# Mutating a minibinder against a bacterial FeoA-like protein

The starting design is a 93-residue minibinder that lays its first strand along a strand of its target, a bacterial ferrous iron transporter FeoA-like domain-containing protein. All structures and binding outcomes here are computed predictions, not measurements.

Target sequence: MHNREDIIPLAELRAGQKARVIYTSVYGRGLLQHLADMGISEGSEIEVIAPGRPGPFLIEIKNTSLAIGQGIANKIMVDQKV

Starting binder: SKEYEKIYETASKMEDIVKAGNPEGAKEARKLFIELAKLVGENGLDVVMSLRNDPEAFGLPYDEAGKAIPFIYDGKKLTIEEFLEVIKKLIKQ

Modelled complex:
Amino acid sequence: MHNREDIIPLAELRAGQKARVIYTSVYGRGLLQHLADMGISEGSEIEVIAPGRPGPFLIEIKNTSLAIGQGIANKIMVDQKV
Amino acid sequence: SKEYEKIYETASKMEDIVKAGNPEGAKEARKLFIELAKLVGENGLDVVMSLRNDPEAFGLPYDEAGKAIPFIYDGKKLTIEEFLEVIKKLIKQ
Repeated sequence: MHNREDIIPLAELRAGQKARVIYTSVYGRGLLQHLADMGISEGSEIEVIAPGRPGPFLIEIKNTSLAIGQGIANKIMVDQKV
Repeated sequence: SKEYEKIYETASKMEDIVKAGNPEGAKEARKLFIELAKLVGENGLDVVMSLRNDPEAFGLPYDEAGKAIPFIYDGKKLTIEEFLEVIKKLIKQ
């Protein structure tokens, strides 16, 4: 059970945490579609494999591994399930 | 820089595996993906990279398997070949 205080940037999650994408910030035309094409869209369920400090944020969505730079991970807002 | 040259080398090895079209390459591709992810992060490149986790993706013709390794850099979706060109330019800076 979650409330609005649990919506945070993806970049703040730790290894092993699961979350659902709520929204992403717009940075330019087409970027939102590119992220969606890679599996990152509203409602996507993700699991953090490795935090990005240092290095990229490593996550899994379905059958896809993604490595996400810190700048983009700060703009993906998620609702964590704990 | 030596760090960008290592990024290029690692991504180029991933491209070679994708071009081989062999499901046996999935394990090595994942190893290189993790290594590449670490390298790009350590060098401050704000990249999104993806890799399908199933071996069947590596048994497809190159055009299909190559689409399994997209990059997002500078707001643009890139193929691995295009990503290699970006890194080559960074090496020259």

Binder residues V47, M49, L51 and N53 form backbone hydrogen bonds with target G69, A67, S65 and N63. On one side of this pairing, the binder's second helix sets F33 against the target's strands and R30 against its E60. On the other, binder P70 and I72, in the second strand, and K77, in a loop, meet the target helix carrying H34, D37 and M38. Each step mutates the best design so far, called the parent.

1. R30N/I72E. Binder R30 makes a salt bridge with target E60 and a hydrogen bond to S65, while binder I72 rests against target L31, H34, L35 and M38. Computed binding drops sharply, and the mutations are discarded. The variant cannot be placed reliably. Shortening R30 probably breaks the bridge, and glutamate is a poor match for a greasy patch.

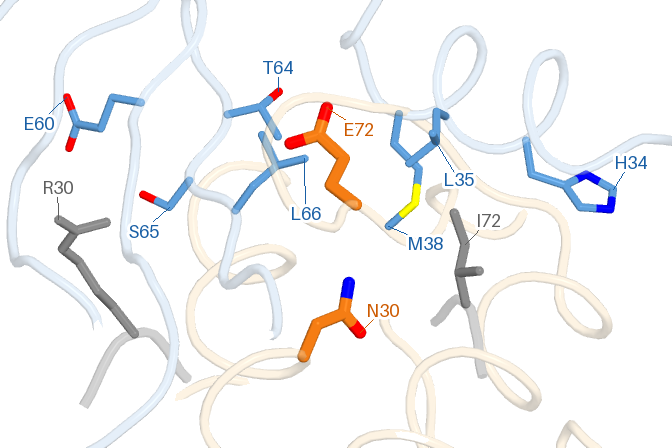
I72E and R30N overlaid on the parent's pose near target H34, M38 and E60, with old side chains gray, new ones orange and target residues blue. Throughout, dashed lines are the polar contacts of just the one model drawn; the text counts only contacts that most of the models share.

2. E42Q/V48E/P70I. E42, on the second helix, grazes target G55; V48, on the first strand, contacts target M38, I68 and I72; P70 meets M38. The variant is predicted to bind better and becomes the parent. E48 lies against target L31, I68 and G69 and hydrogen-bonds to the G69 backbone, I70 reaches H34, and Q42 has no lasting contact. The new bond may help, although binder R30 and D46 lose hydrogen bonds and no mutation is tested alone.

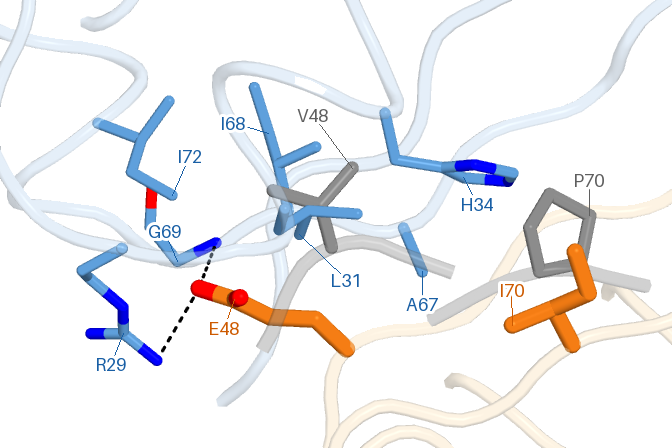
V48E and P70I beside target L31, H34, I68 and G69.

3. G41A. This second-helix glycine only brushes the target loop at G55 and P56. Computed binding goes up, and the alanine is kept. It packs against both residues, and binder A37 and K38 also settle onto P56. The added methyl probably fills a small gap and may steady the helix.

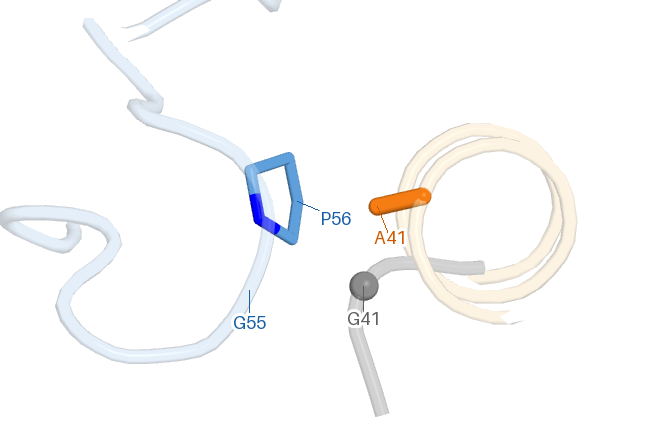
G41A beside target G55 and P56.

4. F33K/D54A/I70F. F33 covers target S65, L66 and A67, loop residue D54 contacts N63, and I70 skims D37 and M38. The calculation strongly disfavors this set, so the parent stays. No dependable complex emerges. A charge in place of the aromatic ring over the target strand is a plausible cause, though the other mutations may contribute.

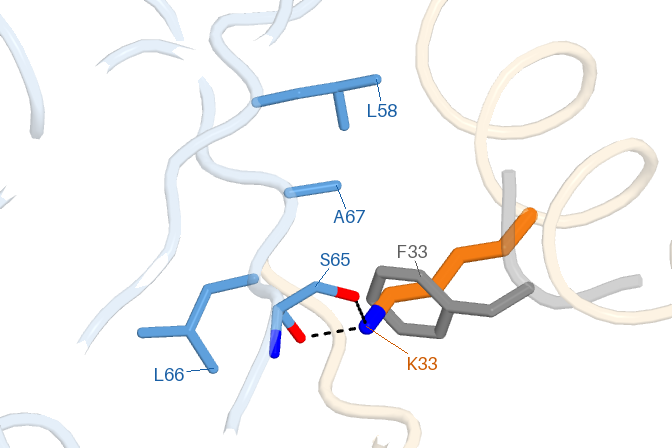
F33K with target L58, S65, L66 and A67.

5. K76N. This loop lysine lightly touches target H34. Computed binding is essentially unchanged, and the mutation is not kept. Asparagine makes the same glancing contact, suggesting that the position contributes little.

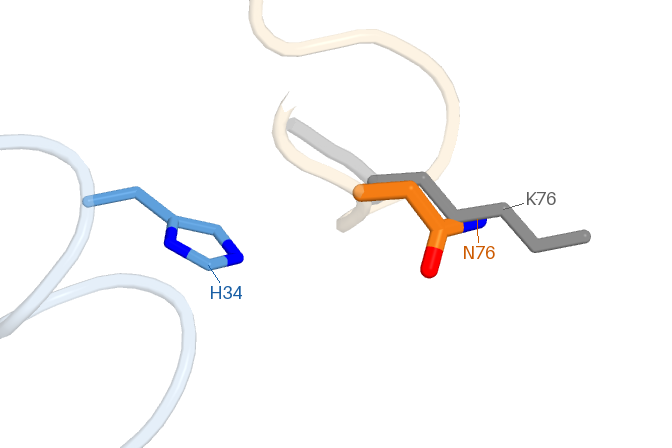
K76N next to target H34.

6. L51H/I70L. L51 pairs its backbone with target S65, and I70 sits at the fringe of D37 and M38. The variant is expected to be a weaker binder and is dropped. H51 retains the backbone bond, while L70 grazes only D37. Such small contact changes do not explain the decline.

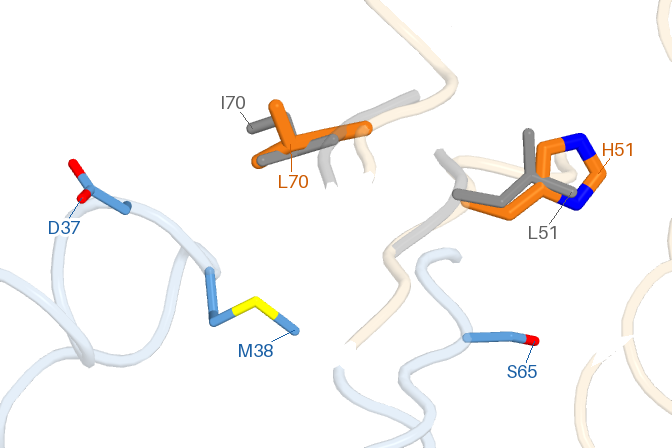
L51H and I70L with target D37, M38 and S65.

7. A41H/K77L. A41 sits on target G55 and P56; K77 leans on H34 and forms a salt bridge with D37. Predicted binding is about the same, and the parent stands. H41 keeps the packing and adds a hydrogen bond to the G55 backbone, while L77 keeps H34 but loses the bridge. A gain and a loss may cancel.

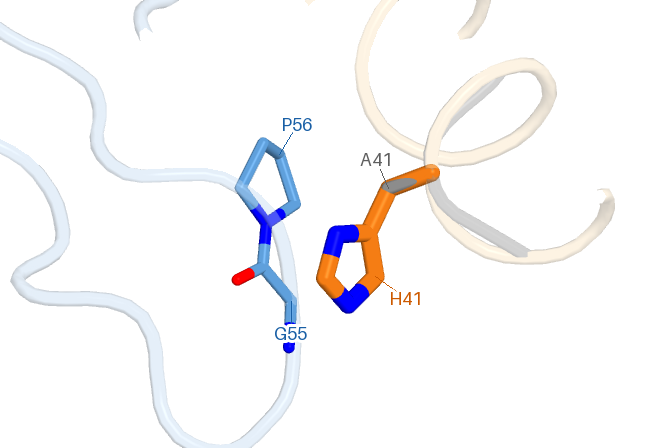
A41H at target G55 and P56.

8. V47I/M49R/K76E. V47 brushes target A67, M49 bonds to that residue's backbone, and K76 grazes H34. This variant is predicted to bind much worse and is set aside. The binder docks differently, with R49 against target M38 and L66, and neither I47 nor E76 in steady contact. Losing the A67 backbone bond suggests disrupted strand pairing.

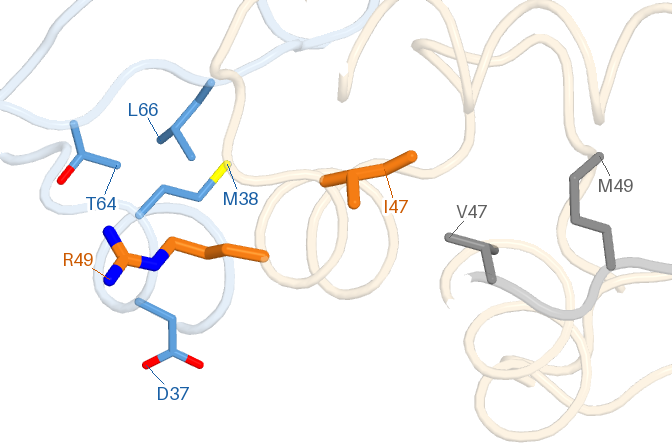
M49R and V47I near target M38 and L66, with the parent overlaid on the variant's pose.

9. R30K/D46V. R30 pairs with target E60, while loop residue D46 has no stable partner on the target. The calculation favors the variant, making it the new parent. K30 preserves the salt bridge, and V46 just reaches target G69. Removing an acid near binder E48 might help, but the contacts do not show which mutation matters.

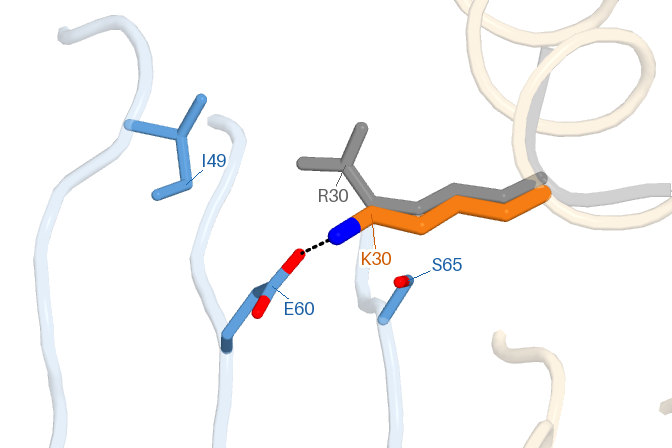
R30K with target I49, E60 and S65.

10. R52P/K77L. R52, on the first strand, rests on target T64, and K77 engages H34 and D37. Computed binding goes down, so neither mutation is retained. P52 only skims target N63 and T64. L77 touches H34 and D37 and bonds to H34 through its backbone, but cannot form the salt bridge. That loss and proline's poor fit in strands could both count.

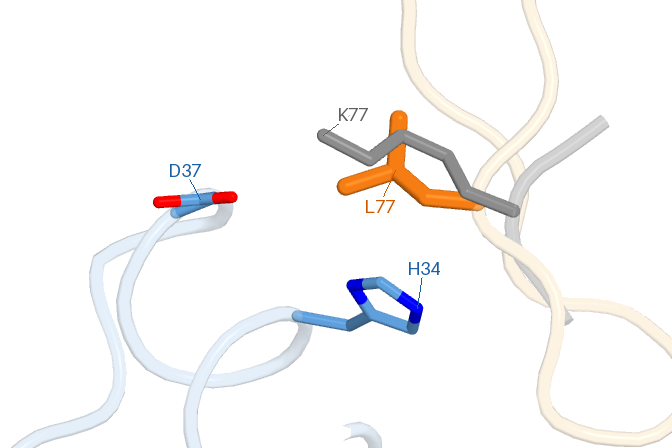
K77L beside target H34 and D37.

11. K38Y/I70K/E81D. K38 grazes target P56, I70 now packs against D37 and M38, and E81, on the fourth helix, makes no persistent contact. The result is expected to be a far weaker binder and is discarded. Y38 gains packing on target G55 and P56, K70 only brushes D37, and D81 stays unengaged. Binder F33 and S50 also lose target A67 and L66, respectively, so reduced hydrophobic packing is a likely cause.

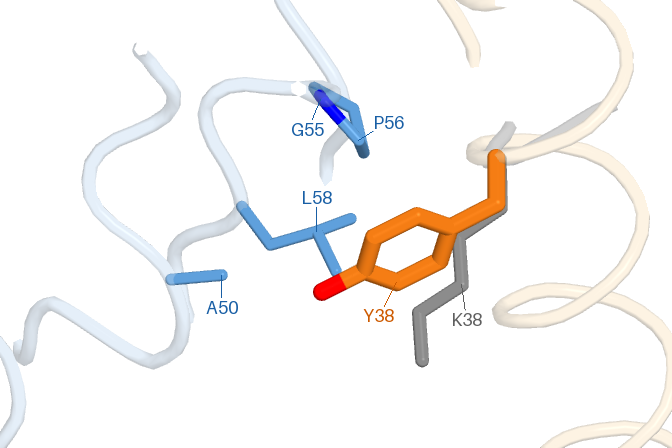
K38Y near target G55, P56 and L58.

12. A41F/I70A. A41 contacts target G55 and P56, and I70 contacts D37 and M38. The pair is predicted to bind worse, leaving the parent in place. F41 covers the same loop, A70 scarcely reaches M38, and binder E48 loses its bond to G69. Binder I72 gains target L31 and L35, apparently too little to compensate.

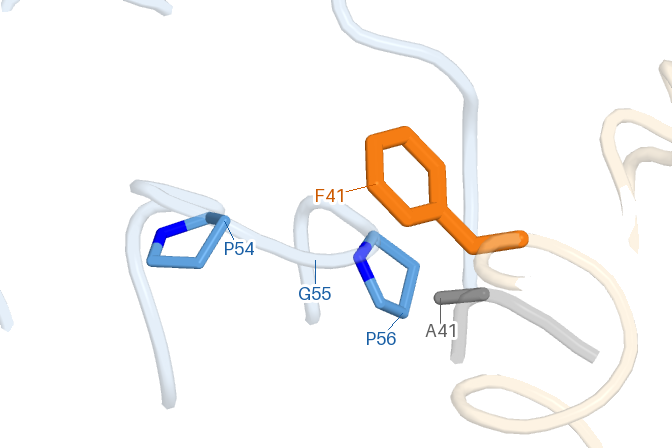
A41F beside target P54, G55 and P56.

13. L51H. The leucine's backbone bonds to target S65, and this time it is mutated alone. Computed binding falls steeply, and leucine stays. The backbone bond survives, though binder I70 loses target M38. The contacts hardly account for so large an effect; leucine may help hold the binder's own strand in position.

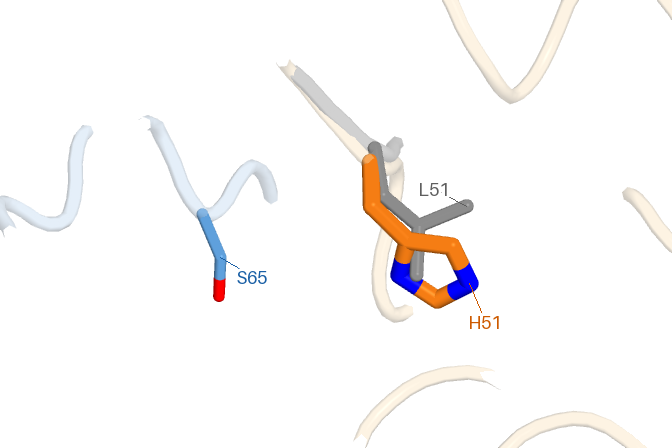
L51H opposite target S65.

14. K38A/S50T. K38 lightly touches target P56, while S50, on the first strand, nestles against M38 and L66. The variant is heavily disfavored by the calculation and is dropped. A38 still grazes P56, but T50 keeps only M38, and binder I70 loses its packing on D37 and M38. Threonine's extra methyl may crowd a tight spot.

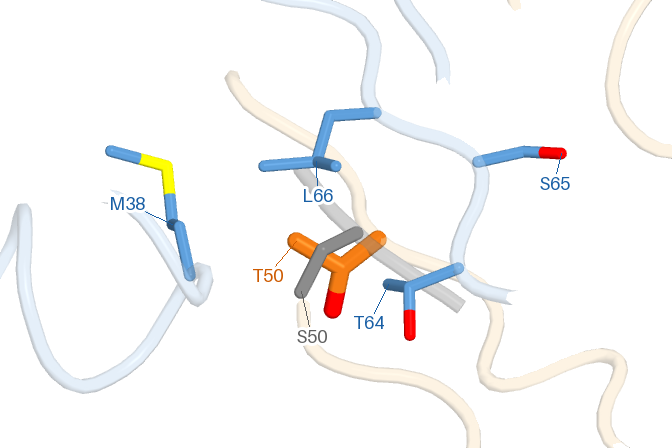
S50T among target M38, T64, S65 and L66.

15. A41P/L51K. A41 lies on target G55 and P56, and L51 pairs with S65. Predicted binding is far worse, so the parent carries on. The calculation finds no trustworthy placement. Proline could distort the helix, and lysine may fail to supply whatever support leucine gives the strand.

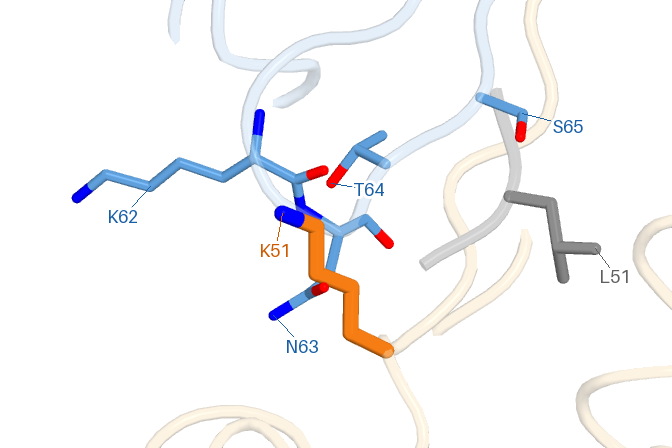
L51K overlaid on the parent's pose near target N63, T64 and S65.

16. F33W/A41M/L51Y. F33 spans target S65 to A67, A41 meets G55 and P56, and L51 bonds to S65. This combination is expected to be a much weaker binder and is not kept. W33 and Y51 preserve those contacts, while M41 touches P56 and A67. The added bulk may shift the binder, since its E48 loses the G69 bond, S50 loses L66 and I70 loses D37.

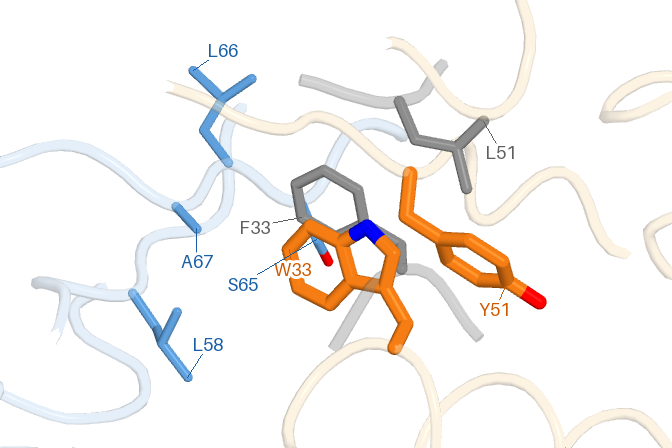
F33W and L51Y with target L58, S65, L66 and A67.

17. E48V/D54N/G75L. E48 contacts target M38, I68 and I72 and bonds to G69; D54 touches N63; loop residue G75 skims L31 and H34. Computed binding plunges, and the parent is retained. There is no reliable complex to inspect. Valine cannot make glutamate's hydrogen bond, but the starting design docks with V48, so strain from replacing the loop glycine is also a suspect.

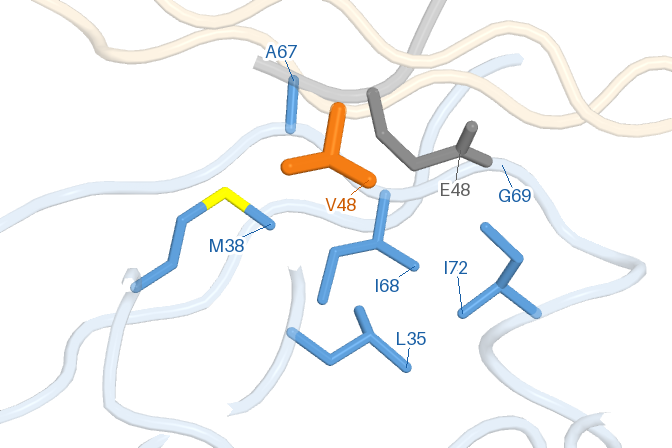
E48V among target M38, I68, G69 and I72.

18. K38Y/I70K. K38 brushes target P56, and I70 rests on D37 and M38. The calculation strongly disfavors the pair, and it is discarded. As in step 11, Y38 packs against G55 and P56 while K70 loses M38 and the target's L66 and A67 lose packing; here binder E48 also loses its G69 bond. E81D is therefore not needed for the drop, though either remaining mutation could drive it.

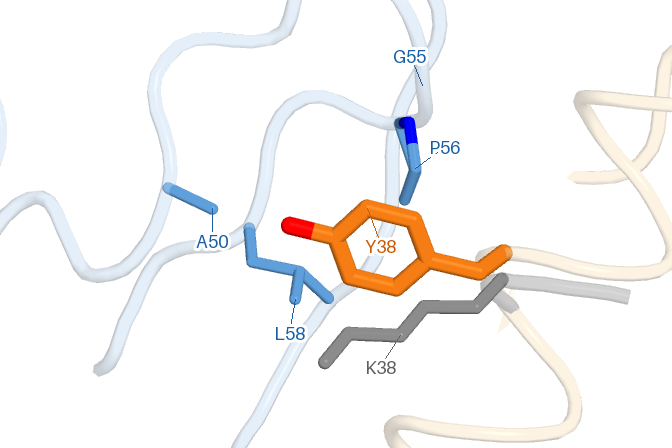
K38Y with target A50, G55, P56 and L58.

The best design overall comes from step 9. It carries R30K/G41A/E42Q/D46V/V48E/P70I, has a confidently modelled interface, and is predicted to bind far better than the start.

Final binder: SKEYEKIYETASKMEDIVKAGNPEGAKEAKKLFIELAKLVAQNGLVVEMSLRNDPEAFGLPYDEAGKAIIFIYDGKKLTIEEFLEVIKKLIKQ

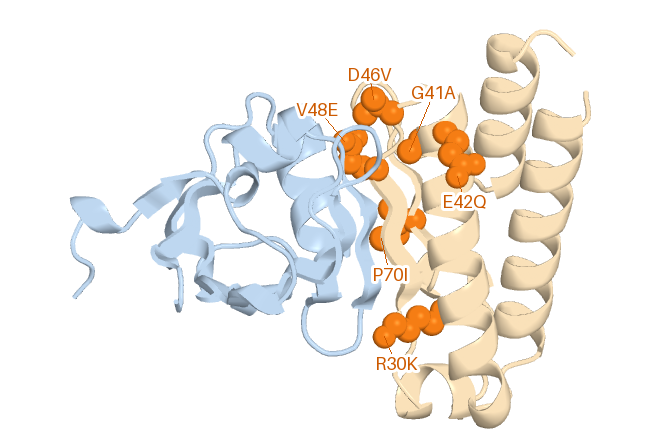
The final complex, with the target pale blue, the binder pale orange and side chains that differ from the start as orange spheres.

Against this target, the predictions favor a binder whose backbone at positions 49, 51 and 53 pairs with target A67, S65 and N63. Along that strand, the favored design has a glutamate at 48 reaching the target's G69 backbone, methionine at 49, a small serine at 50 and leucine at 51. Its helix offers a positive charge at 30 for target E60, phenylalanine at 33 over the target strand, and alanine at 41 against G55 and P56. On the other flank, hydrophobic isoleucines at binder 70 and 72 cover target M38, and lysine at 77 pairs with D37.

The clearest predicted preferences, each tested alone, are alanine over glycine at 41 and leucine over histidine at 51. Combined mutations argue more tentatively against charges at 33, 49, 70 or 72, proline at 41 or 52, and extra bulk at 50 or 51.